The target was a RidA family protein from the bacterial phylum Pseudomonadota. Its binding site spanned an exposed stretch near the N terminus, a neighboring loop, and a helix that mixes leucines with charged residues.

Target sequence: MAEIRRLQSNPRMSGAVVHNGVVSLSGQVAIDHRGGVVADQVREVLERIDLLLAEAGADKSRLLTANLYLADIASLGVLNAAWDRWVVPGCTPTRTTIQAVLASPDYAVEIAVTAALD

The binder was a 122-residue nanobody, which began as: QLQLVESGGGLVQAGGSLRLSCTASGFISRAGWFRQGPGKEREFVASITRFKGRTYYADSVKGRFTISRDNAKNTLYLQMNSLKSEDTAVYYCATTFFGEGDPEDEKFYSYWGKGTRVTVSS

The two are predicted to dock like this:
């Protein structure tokens, strides 16, 4: 059986899990910018994704899937503006974007991704 | 794996000052200092967030200790002034990627240094 690597773990969860050449990230939310404007939260979330992917040995040119959750779907334009600047041309992941009630009213956005490591 | 290395510990007289450093081998998000005195449980000292630099202190060190960070160097600092014999402990730095959980609760920190010893003589 392939080994499972767990990164940034605490008793409740891991920030990243690697199995069979795929890294899966926990859904990322803004920590420093929680409760703030959507654009700042999106920027922090994308940076947190970059950092977790790098710790696992991947990067956003290797993205496979992305699930995007907005507290308010009216923020989609703000999300897409930041997203489009962030992704690597030719290397975009599958993407699902929905409105959802997030774990705190302070969160405007949550993003979970997977990436290839092989 | 992220590695944390503390330095700056040593012997100091009461009323003196020391500055501890913790250098990380990579990115650190929320980070903090904990300490364990002789015969005591490990306890929270201070924490700081990465972007806004919001600081939190245990009551026993407020006004005497200052936590700071240099993100370009992946380094965390603890300036300890007006040291007391009660501050004698091994000081550990620790990091967590998450903002949820009590920042004073050591079990929610993911990576830990090996510690640096501080001895405050009277």
């Amino acid at each position: 059986m392939a080994e499972i690597r767990r990164l940034q773990s605490n008793p409740r969860m891991s920030g990243a899990v690697v199995h069979n050449g795929v890294v899966s990230l926990s859904g990322q939310v803004a920590i420093d910018h929680r409760g703030g404007v959507v654009a700042d939260q999106v920027r922090e979330v994308l940076e947190r994704i970059d950092l977790l992917l790098a710790e696992a040995g991947a990067d956003k040119s290797r993205l496979l899937t992305a699930n995007l959750y907005l507290a308010d779907i009216a923020s989609l334009g703000v999300l897409n503006a930041a997203w489009d600047r962030w992704v690597v041309p030719g290397c975009t992941p599958t993407r699902t974007t929905i409105q959802a009630v997030l774990a705190s009213p302070d969160y405007a956005v949550e993003i979970a991704v997977t990436a290839a490591l092989d | 794996q992220l590695q944390l290395v503390e330095s700056g510990g040593g012997l100091v007289q009461a009323g003196g000052s020391l500055r501890l450093s913790c250098t990380a081998s990579g990115f650190i998000s929320r980070a903090g200092w904990f300490r364990q005195g002789p015969g005591k449980e490990r306890e929270f000292v201070a924490s700081i967030t990465r972007f806004k630099g919001r600081t939190y202190y245990a009551d026993s060190v407020k006004g005497r200790f200052t936590i700071s960070r240099d993100n370009a160097k992946n380094t965390l600092y603890l300036q300890m002034n007006s040291l007391k014999s009660e501050d004698t402990a091994v000081y550990y730095c620790a990091t967590t990627f998450f903002g949820e959980g009590d920042p004073e609760d050591e079990k929610f920190y993911s990576y830990w240094g090996k510690g640096t010893r501080v001895t405050v003589s009277s």

All structures and binding effects here were inferred by computation rather than observed. Numbering runs sequentially along each chain, without an antibody scheme.

At the start, F27 in the binder's first binding loop, CDR1, rested on target L51. In CDR2, the backbone of residues 50 to 52 hydrogen-bonded to target D32. In CDR3, F97 lay against target Q8, R48 and L52, while F108, S110 and Y111 followed the target's Q8 to P11 stretch.

Trial 1 combined R50->Y, K52->L and K107->R, and predicted affinity rose. Binder L52 kept the backbone bond to target D32 and added packing against H33, although Y50 lost its bond and R107 only grazed the target. Binder T49 and F97 gained hydrogen bonds to target D32 and Q8, respectively, which may have compensated. All three swaps entered the running best.

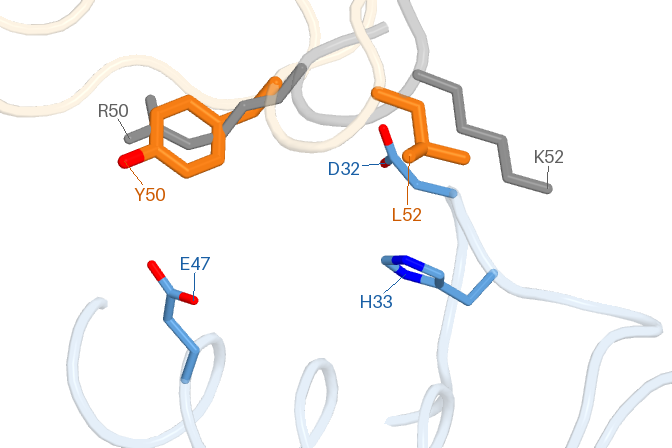
K52->L and R50->Y beside target D32, H33 and E47, with old side chains gray, new ones orange and target residues blue. The close-ups each come from a single predicted structure, whose polar contacts are dashed; the discussion ignores those that don't recur across predictions.

Trial 2 made the CDR3 swaps F98->N and F108->W, and predicted binding was stronger. The small asparagine gave up most of the phenylalanine's packing around target M13. The tryptophan traded contact with target P11 for R12 and M13 and made a backbone bond to N10, so its broader ring may have suited this loop. Both swaps were kept.

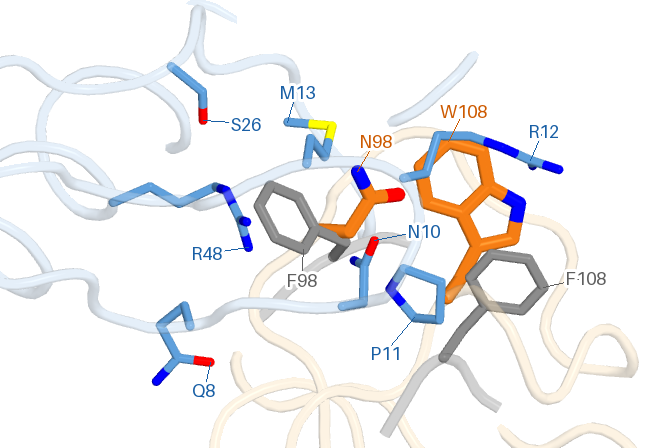
F98->N and F108->W near target N10, P11, R12 and M13.

Trial 3 tried L52->H, G53->K and N98->M, and predicted affinity fell sharply. Locally, things looked fine: binder H52 added a hydrogen bond to target H33, and M98 settled against target M13 and G15. However, binder F51 lost its packing against target R48 and L51, perhaps a greater cost. The running best was unchanged.

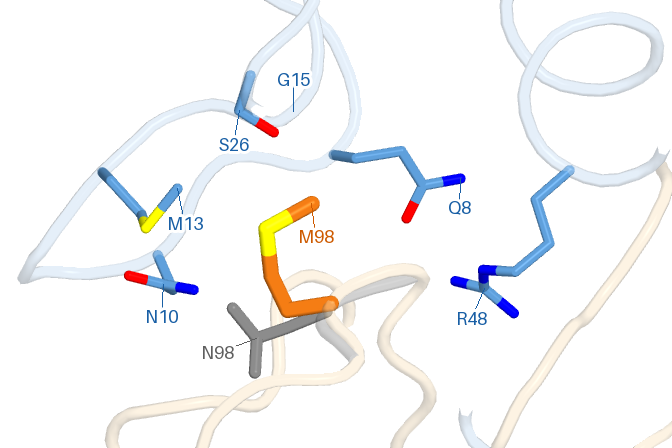
N98->M near target Q8, M13 and G15.

Trial 4 paired E100->D with E104->Y in CDR3 and gave a poorer predicted binder. Position 100 only skimmed the target with either acid, and position 104 never held a steady contact. Binder T49 lost its packing on target I31, but the contacts offered no clear explanation. Neither swap was kept.

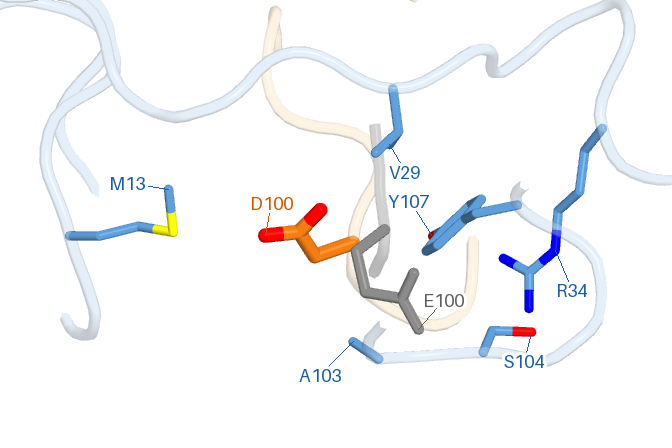
E100->D near target M13, R34 and Y107.

Trial 5 introduced I28->T, T49->S and G101->D, together predicted to be beneficial. Binder D101 formed a salt bridge with the positively charged target R12, where glycine had offered no steady contact. Binder S49 retained the hydrogen bond to target D32 while letting go of I31, and position 28 stayed off the interface. The charge pair was a plausible contributor, though it was not tested alone. All three swaps were carried forward.

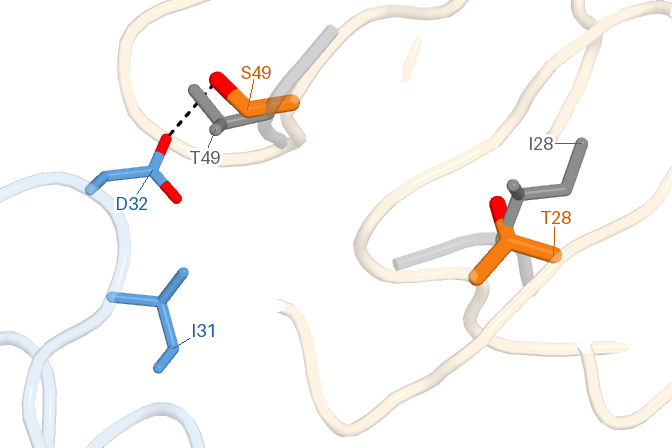
T49->S and I28->T, shown with target I31 and D32.

Trial 6 tested F97->I and S110->N, and predicted binding was much weaker. Binder I97 preserved the backbone bonds but no longer packed against target Q28 or R48, while N110 reproduced the serine's contacts. A flat ring can lie along such long side chains, and isoleucine probably lacked the reach. Binder E100 also lost a hydrogen bond to target Y107. The variant was dropped.

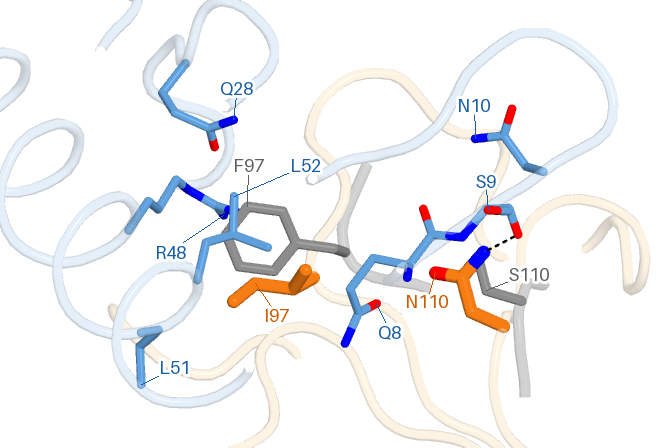
F97->I and S110->N among target Q8, S9, Q28, R48 and L52.

Trial 7 brought R54->N, G99->L and S110->Y, a set predicted to be strongly deleterious. The variant could not be placed reliably on the target and was discarded. Binder R54 and G99 had been peripheral, whereas S110 had sat closely against target Q8 and S9, where a tyrosine may have been too bulky.

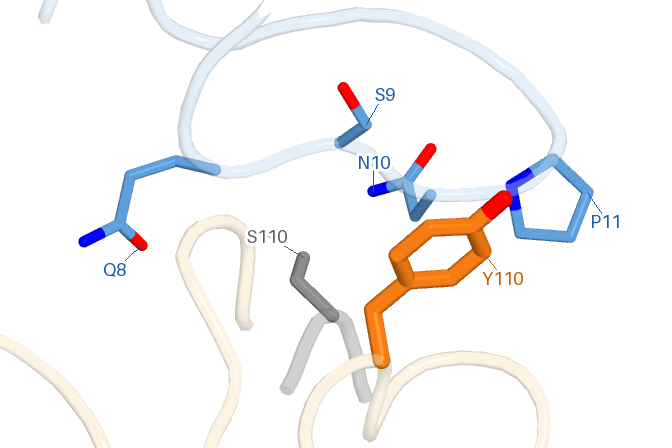
S110->Y beside target Q8, S9, N10 and P11.

Trial 8 combined F51->Y, F97->D and S110->L, and predicted affinity dropped steeply. No trustworthy model of the complex emerged, so the new contacts were unknown. Both phenylalanines had lain against the target helix, and putting a charged aspartate beside target L52 was one likely liability. The running best stood.

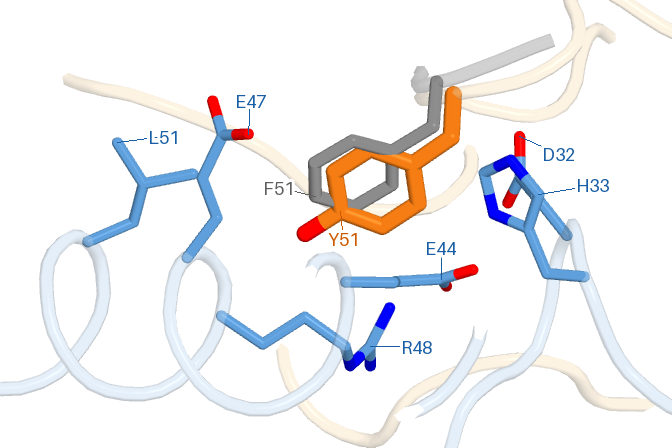
F51->Y, laid onto the earlier design's pose, near target D32, E44, E47 and R48.

Trial 9 made the swaps F27->D, S110->G and Y111->F, yielding a far poorer predicted binder. Binder D27 largely lost the hydrophobic contact with target L51, and G110 lost the hydrogen bond to the backbone of target S9. Binder F111 still touched target Q8 but, lacking a hydroxyl, bonded to neither its backbone nor E55. The whole binder shifted, possibly because several anchors loosened at once, and the swaps were rejected.

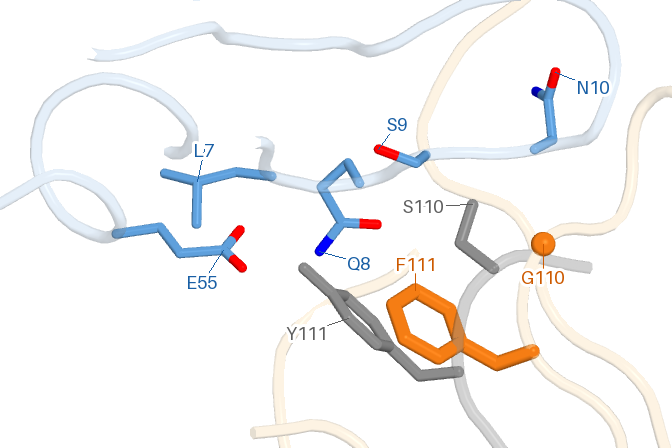
Y111->F and S110->G near target Q8, S9 and E55.

Trial 10 tried T96->I, D101->Q and Y111->N, and predicted binding was weaker. Neutral Q101 could not maintain the salt bridge to target R12. Binder N111, although polar, was apparently too short to replace the tyrosine's bonds to target Q8 and E55. Position 96 had little contact to lose. None of these swaps was retained.

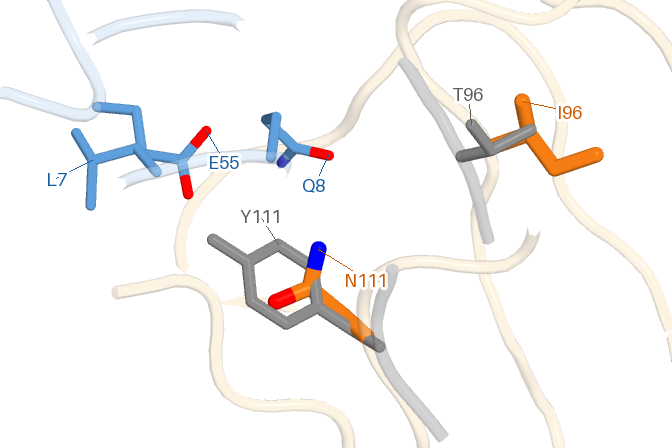
Y111->N and T96->I near target L7, Q8 and E55.

Trial 11 grouped F27->N, F51->R and S110->N, and predicted affinity fell a long way. The variant had no dependable docked position and was set aside. Two rings that had covered parts of the target helix had become polar or charged, suggesting that their packing mattered, even with the acidic target E44 and E47 available to an arginine.

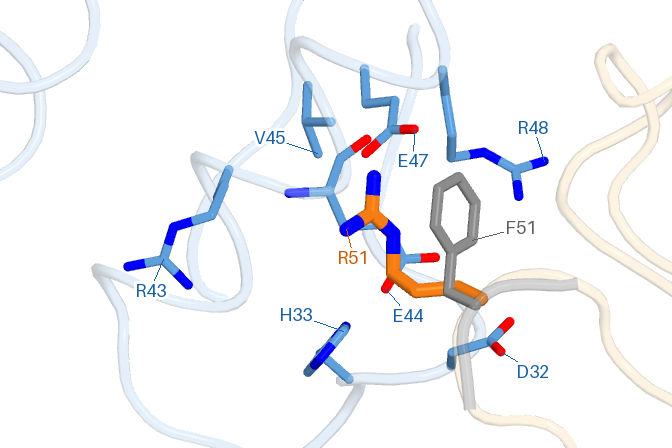
F51->R, laid onto the earlier design's pose, near target D32, E44, E47 and R48.

Trial 12 paired F97->E with E100->W and was predicted to be highly deleterious. Again, the complex could not be modelled with confidence. Glutamate may have been a poor substitute for a ring beside target L52, and the second swap removed the acid that had bonded to target Y107. Both were left behind.

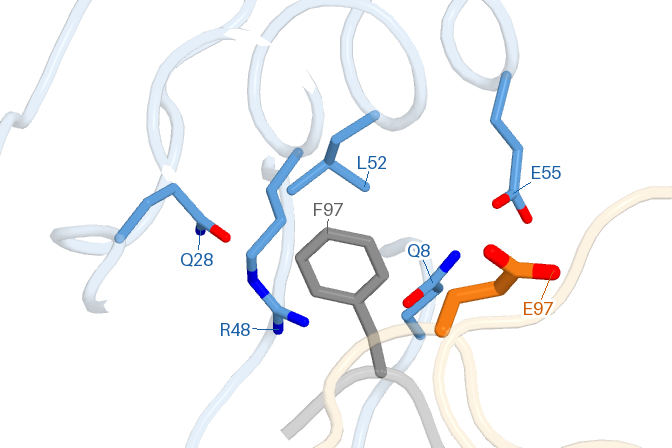
F97->E among target Q8, Q28, R48, L52 and E55.

Trial 13 tested N98->L, G99->D and W108->F, producing a poorer predicted binder. Binder L98 spread across target M13, S14 and G15, and D99 met target I31, but the smaller F108 lost contact with target P11. As in trial 3, more packing at position 98 did not bring a better result overall. The running best stayed as it was.

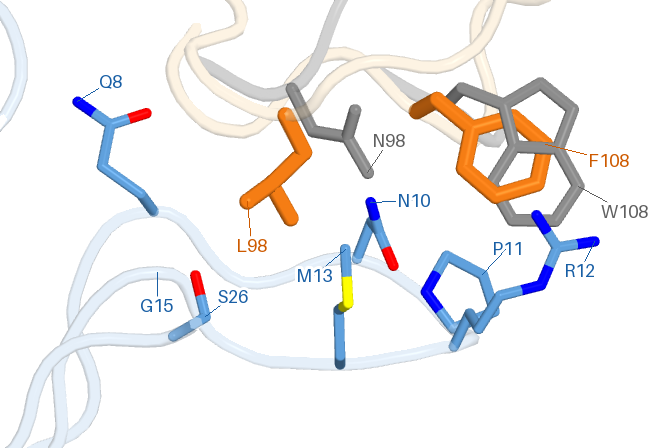
N98->L and W108->F near target N10, P11, R12, M13 and G15.

Trial 14 combined R54->Q and S110->G, and predicted affinity fell. Position 54 only brushed target D32 either way. Glycine at 110 gave up both the packing on target Q8 and the bond to the S9 backbone, making it the likelier cause. The pair was not kept.

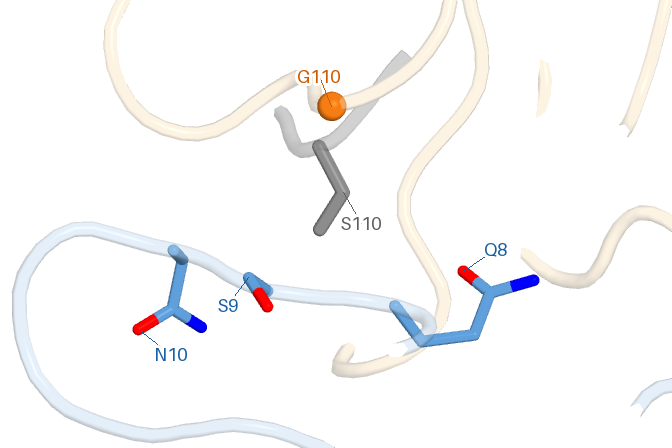
S110->G beside target Q8, S9 and N10.

Trial 15 introduced Y50->R, T96->L and F97->W, and predicted binding was stronger. Binder W97 kept the packing on target Q8, R48 and L52, extended it to L51 and hydrogen-bonded to Q28, though the backbone bond to Q8 disappeared. Tryptophan offers a large ring with a hydrogen-bond donor, which plausibly suited this partly oily, partly polar patch. Binder R50 leaned on target L51 as the tyrosine had, L96 made no steady contact, and F27 gained target A54. This variant became the running best.

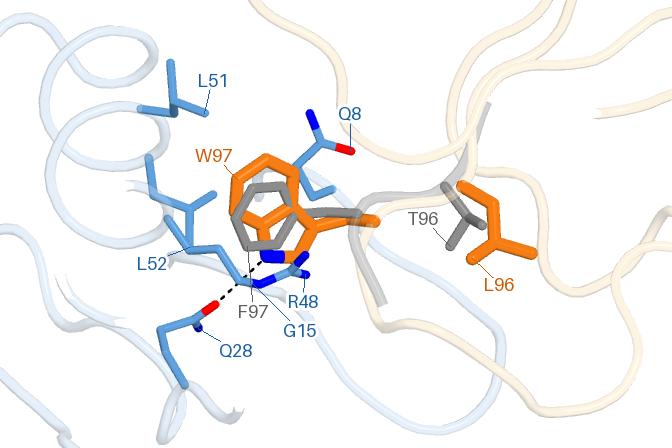
F97->W and T96->L near target Q8, Q28, R48, L51 and L52.

Trial 16 tried D101->E, R107->V and Y111->T, together predicted to be deleterious. Binder D101 had lost its steady contact in the running best, and E101 restored the salt bridge to target R12, while V107 packed against target P11. Binder T111, however, lost all of the tyrosine's contacts with target Q8 and E55, and S110 traded its bond to target S9 for one to Q8. Those losses seemed to outweigh the gains, and the swaps were dropped.

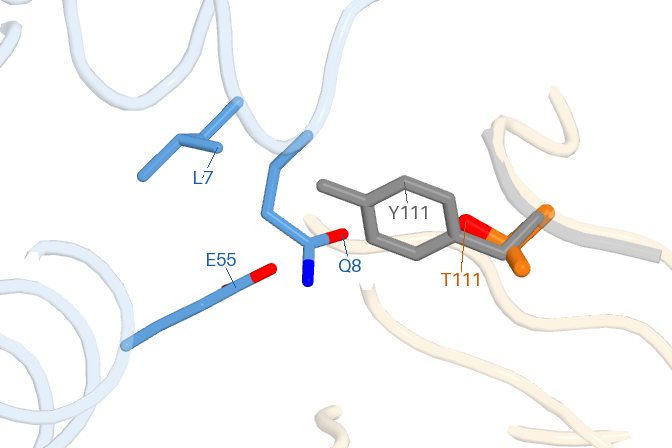
Y111->T near target L7, Q8 and E55.

The best design overall came from trial 15. It was a far better predicted binder than the start, with moderate confidence in its modelled interface. It carried I28->T, T49->S, K52->L, T96->L, F97->W, F98->N, G101->D, K107->R and F108->W, with position 50 back at its original arginine.

Final sequence: QLQLVESGGGLVQAGGSLRLSCTASGFTSRAGWFRQGPGKEREFVASISRFLGRTYYADSVKGRFTISRDNAKNTLYLQMNSLKSEDTAVYYCATLWNGEDDPEDERWYSYWGKGTRVTVSS

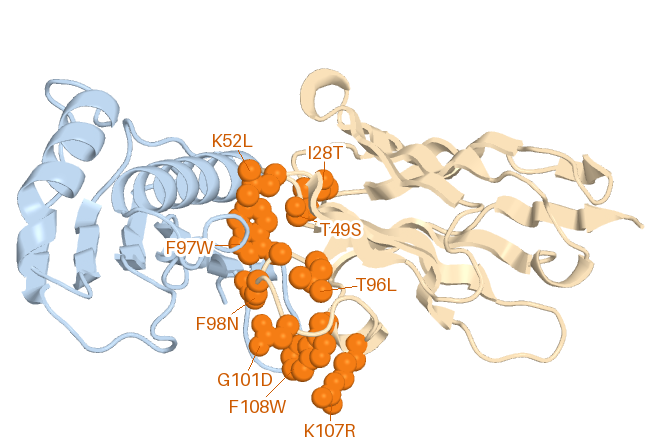
The final complex, with the target pale blue, the binder pale orange and side chains that differ from the start as orange spheres.

Because swaps always came in groups, the preference at any single position remained an inference. Overall, the predictions favored aromatic binder residues against the target helix: F27 on L51 and A54, F51 along E44 to L51, and a large ring at 97, with tryptophan also bonding to target Q28. They favored holding target D32 through binder S49 and the backbone of 51 and 52. Along the target's N-terminal stretch, they favored tryptophan at 108, a small serine at 110 bonded to the S9 backbone, and tyrosine at 111 linking Q8 and E55.

The predictions disfavored variants that put charged or small polar residues at binder positions 27, 51 or 97, or that replaced S110 or Y111. Extra hydrophobic packing at 98 or a restored salt bridge at 101 did not rescue designs that gave up aromatic contacts elsewhere.